# Side-chain changes in a minibinder against Pal

The starting design is a 79-residue minibinder that lays two helices across the peptidoglycan-associated lipoprotein Pal from Gammaproteobacteria.

Target sequence: MIYFDFDQSTIRAEFREVLNGHAAYLAQNPGARIVLEGHADERGTREYNMALGERRGNSVSRYLVVQGVSVDAIEVVSFGEERPVNEGHDEASWSENRRVEIRYVTYQ

Starting binder sequence: DSERAELEIIQEILSAIFQILSVAKREARRRYLEAARRAERRGTRSAEVVRLRRAYNSLRDRKEVLVDLIFLVEQRMSQ

Structure prediction before any mutation:
């Protein structure tokens, strides 16, 4: 998972190594495809958080493309605030929900 | 107050368009990738693949612009 600061879609430097690993894997496995699932914490409107989740997914997608991943291998989907991993109402809970999940899908 | 109410209506409209573009983008991607796979298997170039790629890219770009508009509206509402 790739985590974000409040109201941000900028990829923190600590996740670059994780993303580089995914890019290398996708280069070695040309049939593999990924879905980038964008999420937000509960603060803000549902509509805003749908857009924020999409923007977060797009940021990860752009990073992977710069690392050589084909744009055709990547799909971005936003769930906004609708699929929290932690339903608490504090920073510890919200920080876990501000994320992009990387889900591998193979179409053979 | 009137401005805020107008901005809320605009954001609801943008959100509805976002959902429509999301469905359209997914379908356009599906059509493009299917056509690309057929052309690859045959070892041929296809005008259909070029057109479907352009359609998918256009919807992707429009959705990204729409996301930026939603953020601009939200920023205005927060002032």
């Amino acid at each position: 998972m790739i985590y974000f600061d409040f109201d941000q879609s900028t990829i923190r430097a600590e996740f670059r190594e994780v993303l580089n690993g995914h890019a290398a894997y996708l280069a070695q496995n040309p049939g593999a495809r990924i879905v980038l699932e964008g999420h937000a914490d509960e603060r803000g409107t549902r509509e805003y958080n749908m857009a924020l989740g999409e923007r977060r997914g797009n940021s990860v997608s752009r990073y992977l493309v710069v690392q050589g991943v084909s744009v055709d291998a990547i799909e971005v989907v936003s769930f906004g605030e609708e699929r929290p991993v932690n339903e608490g109402h504090d920073e510890a809970s919200w920080s876990e929900n501000r994320r992009v999940e990387i889900r591998y899908v193979t179409y053979q | 107050d009137s401005e805020r109410a107008e901005l809320e209506i605009i954001q609801e409209i943008l959100s509805a368009i976002f959902q429509i573009l999301s469905v359209a983008k997914r379908e356009a991607r599906r059509r493009y990738l299917e056509a690309a796979r057929r052309a690859e298997r045959r070892g041929t170039r296809s005008a259909e693949v070029v057109r479907l790629r352009r359609a998918y890219n256009s919807l992707r770009d429009r959705k990204e612009v729409l996301v930026d508009l939603i953020f601009l509206v939200e920023q205005r509402m927060s002032q």

In the binder's first helix, Ser15 rests on Pal's Glu47, and Phe18 on Pal's Met50 and Glu54. Farther along, this helix meets Pal's Asp72, Glu75 and Arg33. The second helix sets Val67 and Ile70 against Pal's Ala51, and fits Phe71 among Pal's Tyr48, Ala51, Leu52 and Arg55.

All structures and effects described here are computed predictions, untested by experiment.

## Leu33 to Asn and Ser78 to Arg

Binder Leu33, in the first helix, only grazes Pal's Arg33 and Asp72, while Ser78, at the end of the second, has no stable contact. The predicted effect of changing both is positive.

Arg78 forms a salt bridge with Pal's Asp7, and Asn33 brushes Pal's Tyr107. The new charge pair is a plausible cause, though neither change is tried alone. Both carry forward.

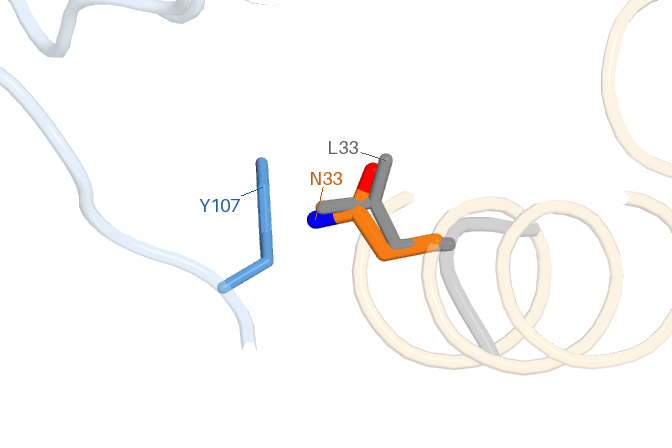
Leu33 to Asn near Pal's Tyr107, with the earlier binder laid onto the new pose, the old side chain gray, the new one orange and the target blue. Each close-up shows one of several predicted models, with close polar atoms joined by dashes; some don't hold up in repeat predictions, and the text doesn't count them.

## Tyr32 to Gly and Ile70 to Pro

Binder Tyr32 lightly touches Pal's Asp72, and Ile70 rests on Pal's Ala51. Replacing them gives a large predicted loss.

No reliable binding arrangement emerges. Glycine is very flexible and proline lacks a backbone hydrogen-bond donor, so the pair may destabilize the helices.

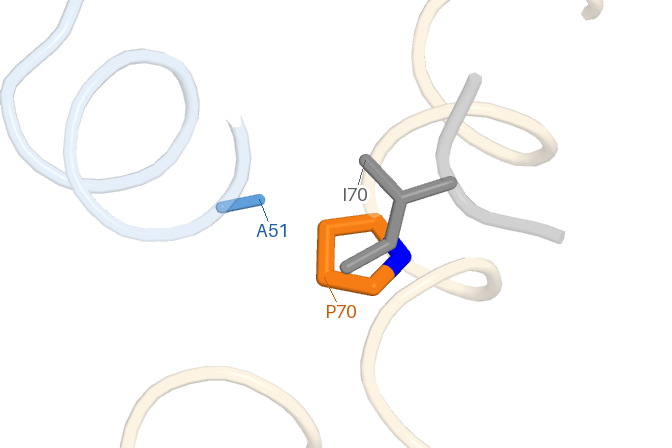
Ile70 to Pro beside Pal's Ala51.

## Phe18 to Trp and Glu74 to Ser

In the best design so far, Phe18 lies against Pal's Met50, Ala51 and Glu54, and Glu74 against Pal's Tyr48. The new design is computed to be strongly unfavorable.

Trp18 keeps the Met50 and Glu54 contacts and hydrogen-bonds to the latter, while Ser74 still meets Tyr48. However, binder Phe71 loses its hold on Pal's Ala51 and Leu52. Poorer seating of that ring may outweigh the added bond.

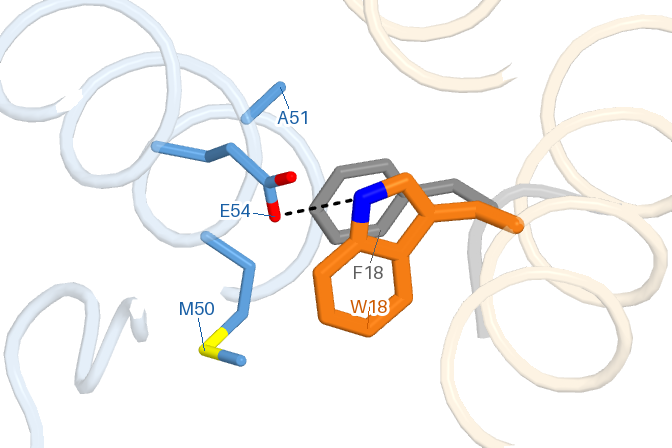
Phe18 to Trp with Pal's Met50, Ala51 and Glu54.

## Arg26 to Leu and Tyr56 to Trp

At this stage, binder Arg26 has no lasting contact, and Tyr56, in the second helix, skims Pal's Ile74 and Glu75. These changes bring a predicted gain.

Trp56 rests on Pal's Asp72 and hydrogen-bonds to Glu75, while Leu26 still lacks a steady partner. The indole's broad face and NH donor may suit this acidic patch. Binder Gln11 also picks up Pal's Thr45 and Glu47, so the benefit could be distributed. Both changes are kept.

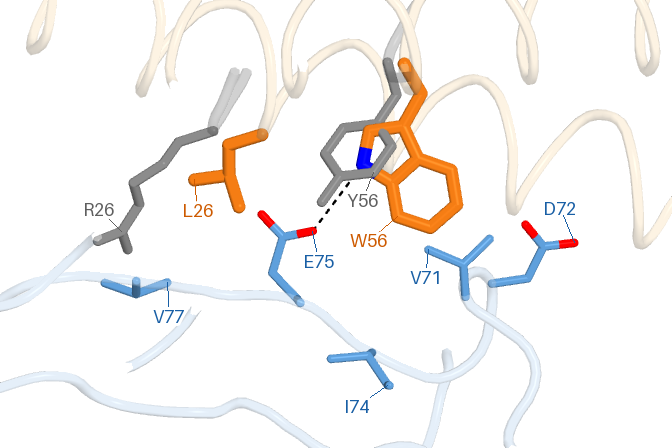
Tyr56 to Trp and Arg26 to Leu with Pal's Val71, Asp72, Ile74, Glu75 and Val77.

## Phe71 to Pro and Arg78 to Met

Binder Phe71 sits among Pal's Tyr48, Ala51, Leu52 and Arg55, and Arg78 pairs with Pal's Asp7. The predicted effect is strongly negative.

Pro71 reaches only Tyr48, and neutral Met78 gives up the salt bridge. Lost packing, lost charge pairing and a strained helix could all contribute.

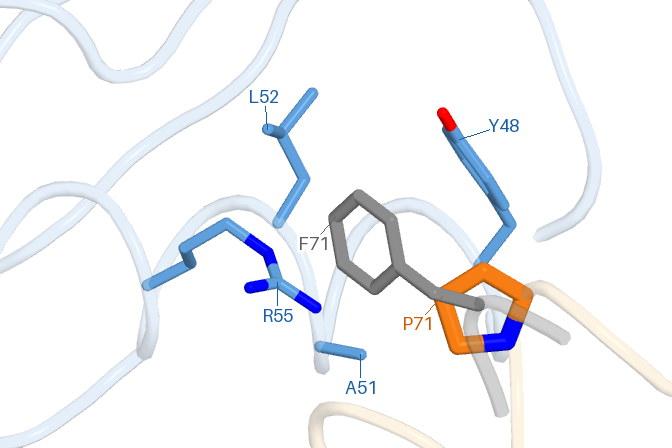
Phe71 to Pro with Pal's Tyr48, Ala51, Leu52 and Arg55.

## Arg37 to Asn and Val67 to Phe

Binder Arg37 just reaches Pal's Gln108, whereas Val67 sits against Pal's Ala51, Glu54 and Arg55. A large predicted loss follows.

Asn37 has no stable contact, and the binder shifts so that Phe67 meets Pal's Tyr48, Ala51, Leu52 and Arg55, the patch Phe71 occupies in the best design so far. Binder Phe18 leaves Pal's Met50. Position 67 may lack room for a ring in the earlier arrangement.

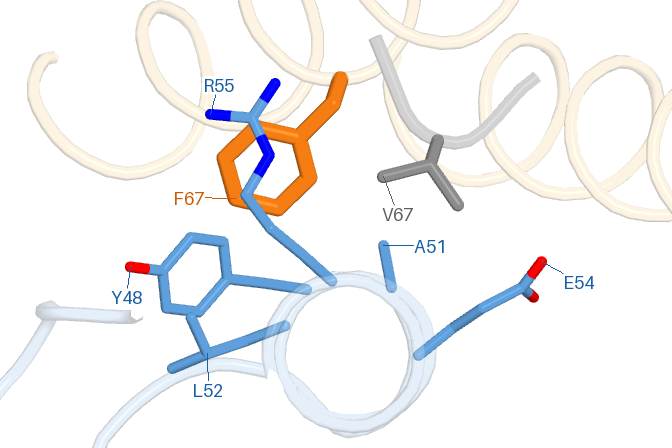
Val67 to Phe with Pal's Tyr48, Ala51, Leu52, Glu54 and Arg55.

## Gln11 to Leu

Binder Gln11, early in the first helix, hydrogen-bonds to Pal's loop residue Thr45 and leans on Pal's Glu47. This single change is computed to be strongly unfavorable.

Leu11 retains the Glu47 contact, but its side chain cannot form a hydrogen bond. Neighboring Glu12 also loses touch with Glu47. This polar site appears to prefer an amide to a hydrocarbon.

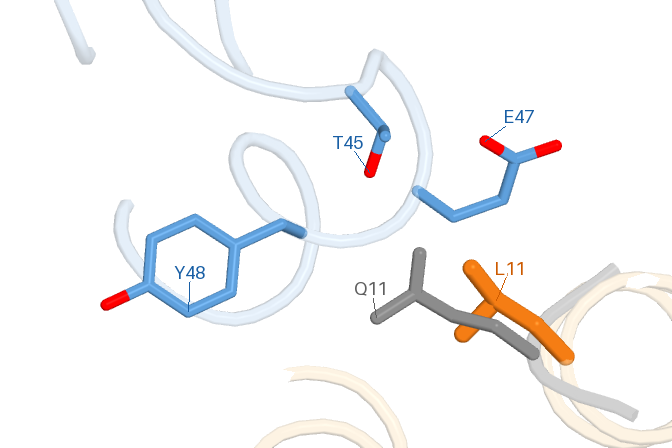
Gln11 to Leu with Pal's Thr45, Glu47 and Tyr48.

## Gln11 to Leu and Glu74 to Asp

This design again replaces Gln11, the partner of Pal's Thr45 and Glu47, and also shortens Glu74, which touches Pal's Tyr48. Against the best design so far, the predicted effect is negative.

Leu11 and Asp74 keep their packing partners, but the bond from position 11 to Thr45 is again missing, a likely cost. The contacts do not explain why the loss is smaller than with Leu11 alone.

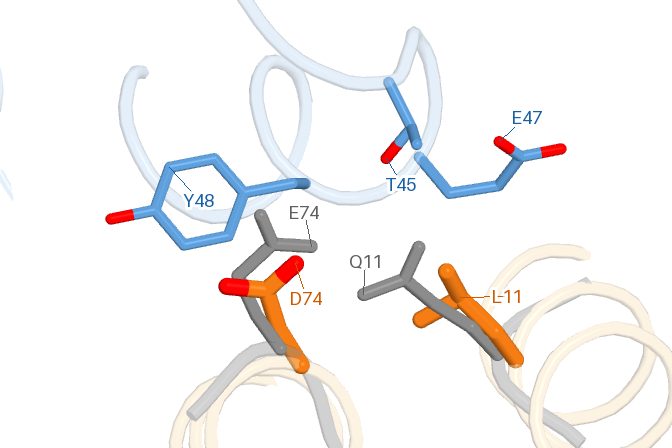
Gln11 to Leu and Glu74 to Asp with Pal's Thr45, Glu47 and Tyr48.

## Arg60 to Ala and Phe71 to Asn

In the second helix, Arg60 grazes Pal's Val71, while binder Phe71 covers Pal's Tyr48, Ala51, Leu52 and Arg55. The result is a large predicted loss.

The binder can no longer be placed with confidence. A small polar amide is probably a poor substitute for the ring, although removing Arg60 may also matter.

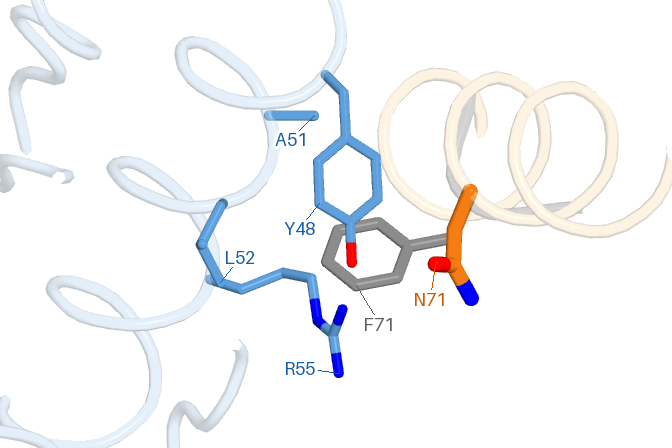
Phe71 to Asn with Pal's Tyr48, Ala51, Leu52 and Arg55.

## Lys63 to Tyr and Phe71 to Glu

Binder Lys63 forms a salt bridge with Pal's Glu54, and Phe71 occupies the patch around Pal's Ala51 and Leu52. Changing both is computed to be highly unfavorable.

Again there is no dependable pose. Tyrosine cannot supply the positive charge, and glutamate would bring a carboxylate to a largely nonpolar surface. Either could be responsible.

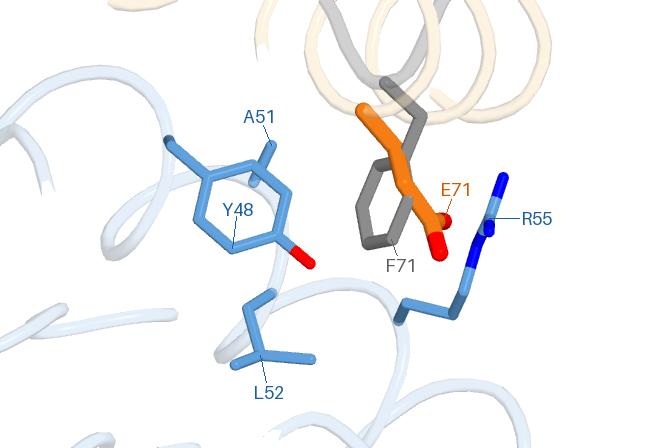
Phe71 to Glu, laid onto the earlier design's pose, with Pal's Tyr48, Ala51, Leu52 and Arg55.

## Arg29 to Phe

Binder Arg29, in the first helix, lies against Pal's strand residue Glu75 and forms a salt bridge with it. The predicted effect of this change is positive.

Phe29 spreads across Pal's Arg33, Glu75 and Val105, and binder Lys25 and Tyr32 gain hydrogen bonds to Pal's backbone. The ring probably benefits from the hydrocarbon portions of the charged side chains, while removing a positive charge near Arg33. Broader packing can apparently outweigh a salt bridge. Phe29 is retained.

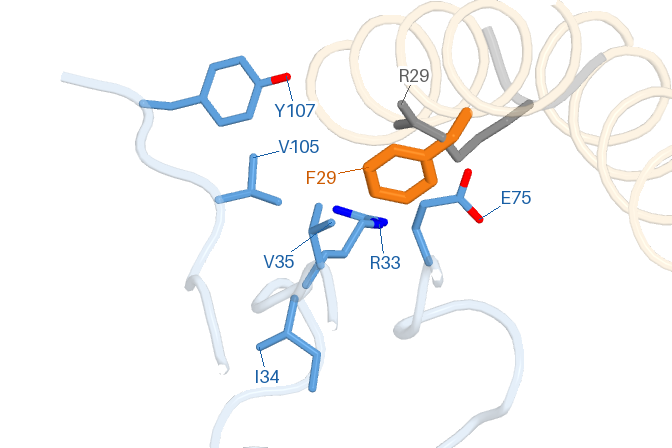
Arg29 to Phe with Pal's Arg33, Ile34, Val35, Glu75, Val105 and Tyr107.

## Glu12 to Asp and Phe18 to Arg

Binder Glu12 touches Pal's Glu47 despite their like charges, and Phe18 lies on Pal's Met50 and Glu54. This design shows a large predicted loss.

Asp12 stays near the repelling charge but no longer packs there. Arg18 keeps Met50 without forming a salt bridge to Glu54. Reduced packing at either position may account for the result.

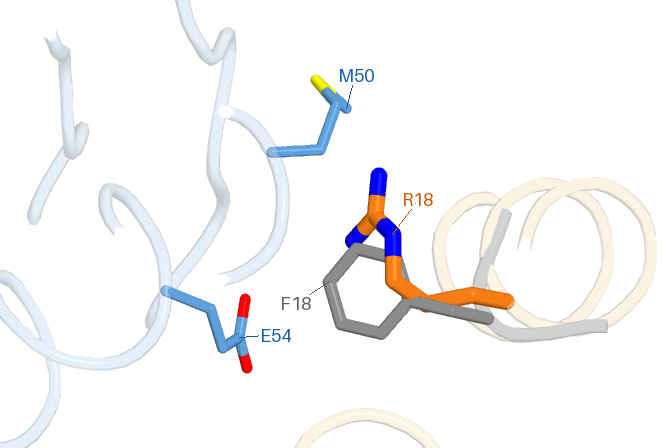
Phe18 to Arg with Pal's Met50 and Glu54.

## Asn57 to Val and Glu74 to Asp

Binder Asn57 makes glancing contact with Pal's Asp72, and Glu74 rests on Pal's Tyr48. The predicted effect is essentially neutral.

Val57 has no steady partner, and Asp74 still reaches Tyr48, suggesting that the shorter acid can serve here. Neither change is adopted.

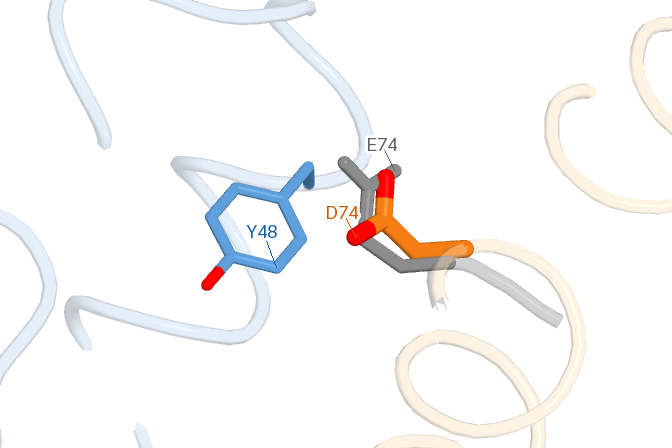
Glu74 to Asp beside Pal's Tyr48.

## Phe29 to Met and Lys63 to Gln

Binder Phe29 covers Pal's Arg33, Glu75 and Val105, while Lys63 lies against Pal's Glu54 and pairs with its charge. These changes are computed to be unfavorable.

Met29 holds only Glu75, and Gln63 scarcely reaches Glu54. Narrower packing and the missing salt bridge are both plausible causes, and new charge pairs elsewhere do not compensate.

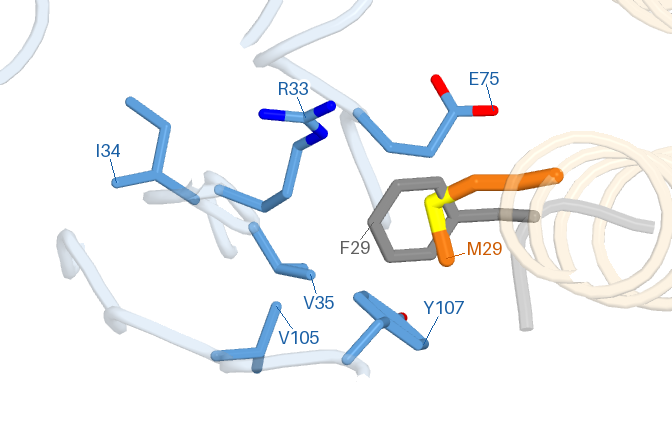
Phe29 to Met with Pal's Arg33, Ile34, Val35, Glu75, Val105 and Tyr107.

## Gln19 to Arg and Tyr32 to Lys

In the first helix, Gln19 brushes Pal's Met50, and Tyr32 hydrogen-bonds to the backbone of Pal's Asp72. Replacing them yields a predicted gain.

Arg19 forms a salt bridge with Pal's Glu82. Lys32 preserves the backbone bond and adds a salt bridge to Asp72, though it lies near Pal's positive Arg33. The attractions probably outweigh that repulsion, but their separate contributions are unknown. Both changes join the best design so far.

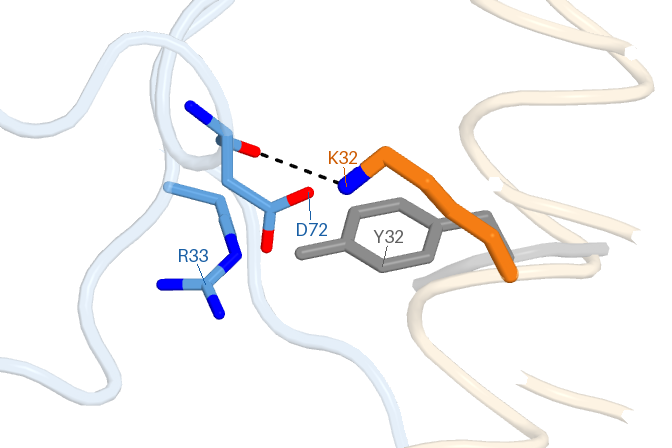
Tyr32 to Lys with Pal's Arg33 and Asp72.

## Leu26 to Val

Binder Leu26 now touches Pal's Val77, and its backbone hydrogen-bonds to Pal's Glu75. Valine is computed to make little difference.

The Val77 contact disappears while the backbone bond survives, so that packing seems to contribute little. Leu26 stays.

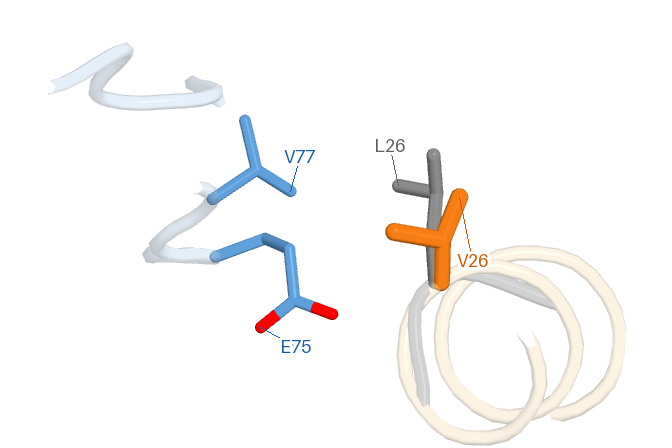
Leu26 to Val with Pal's Glu75 and Val77.

## Leu26 to Asn

The same leucine, beside Pal's Glu75 and Val77, is exchanged for a polar amide. There is no clear predicted gain or loss.

Asn26 keeps the backbone bond but leaves Val77, and binder Lys63 loses its hydrogen bond to the backbone of Pal's Val76. Position 26 appears tolerant, perhaps because its bond does not use the side chain. The change is not carried forward.

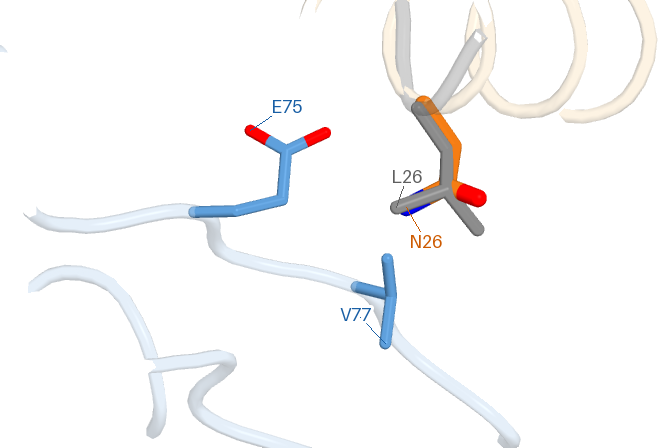
Leu26 to Asn with Pal's Glu75 and Val77.

## The resulting design

The best design overall is the one that introduces Arg19 and Lys32. It also carries Leu26, Phe29, Asn33, Trp56 and Arg78, and shows a large predicted gain over the start, with a confidently modelled interface.

Final binder sequence: DSERAELEIIQEILSAIFRILSVAKLEAFRRKNEAARRAERRGTRSAEVVRLRRAWNSLRDRKEVLVDLIFLVEQRMRQ

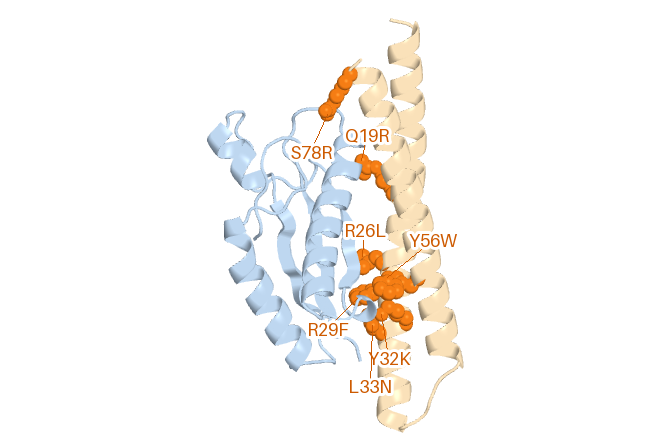
The final complex, with Pal pale blue, the binder pale orange and side chains that differ from the start as orange spheres.

## What Pal wants from a binder

Along Pal's helix from Glu47 to Arg55, the predictions favor phenylalanine at binder positions 18 and 71, with compact Val67 and nonpolar Ile70 alongside, although this evidence comes from paired changes. Single changes give firmer support to a hydrogen-bonding glutamine at position 11, facing Pal's Thr45, and an aromatic ring at position 29, over Pal's strands.

Around these contacts, the favored designs match binder bases to Pal's acids: Arg19 to Glu82, Lys32 to Asp72, Lys63 to Glu54 and Arg78 to Asp7. They also place Trp56 beside Pal's Asp72 and Glu75. Binder position 26 tolerates variety, and Val57 with Asp74 is accepted.

The predictions argue against designs with proline or glycine in the contacting helices, a polar residue at 71, leucine at 11, a bulky ring at 67, or tryptophan or arginine at 18.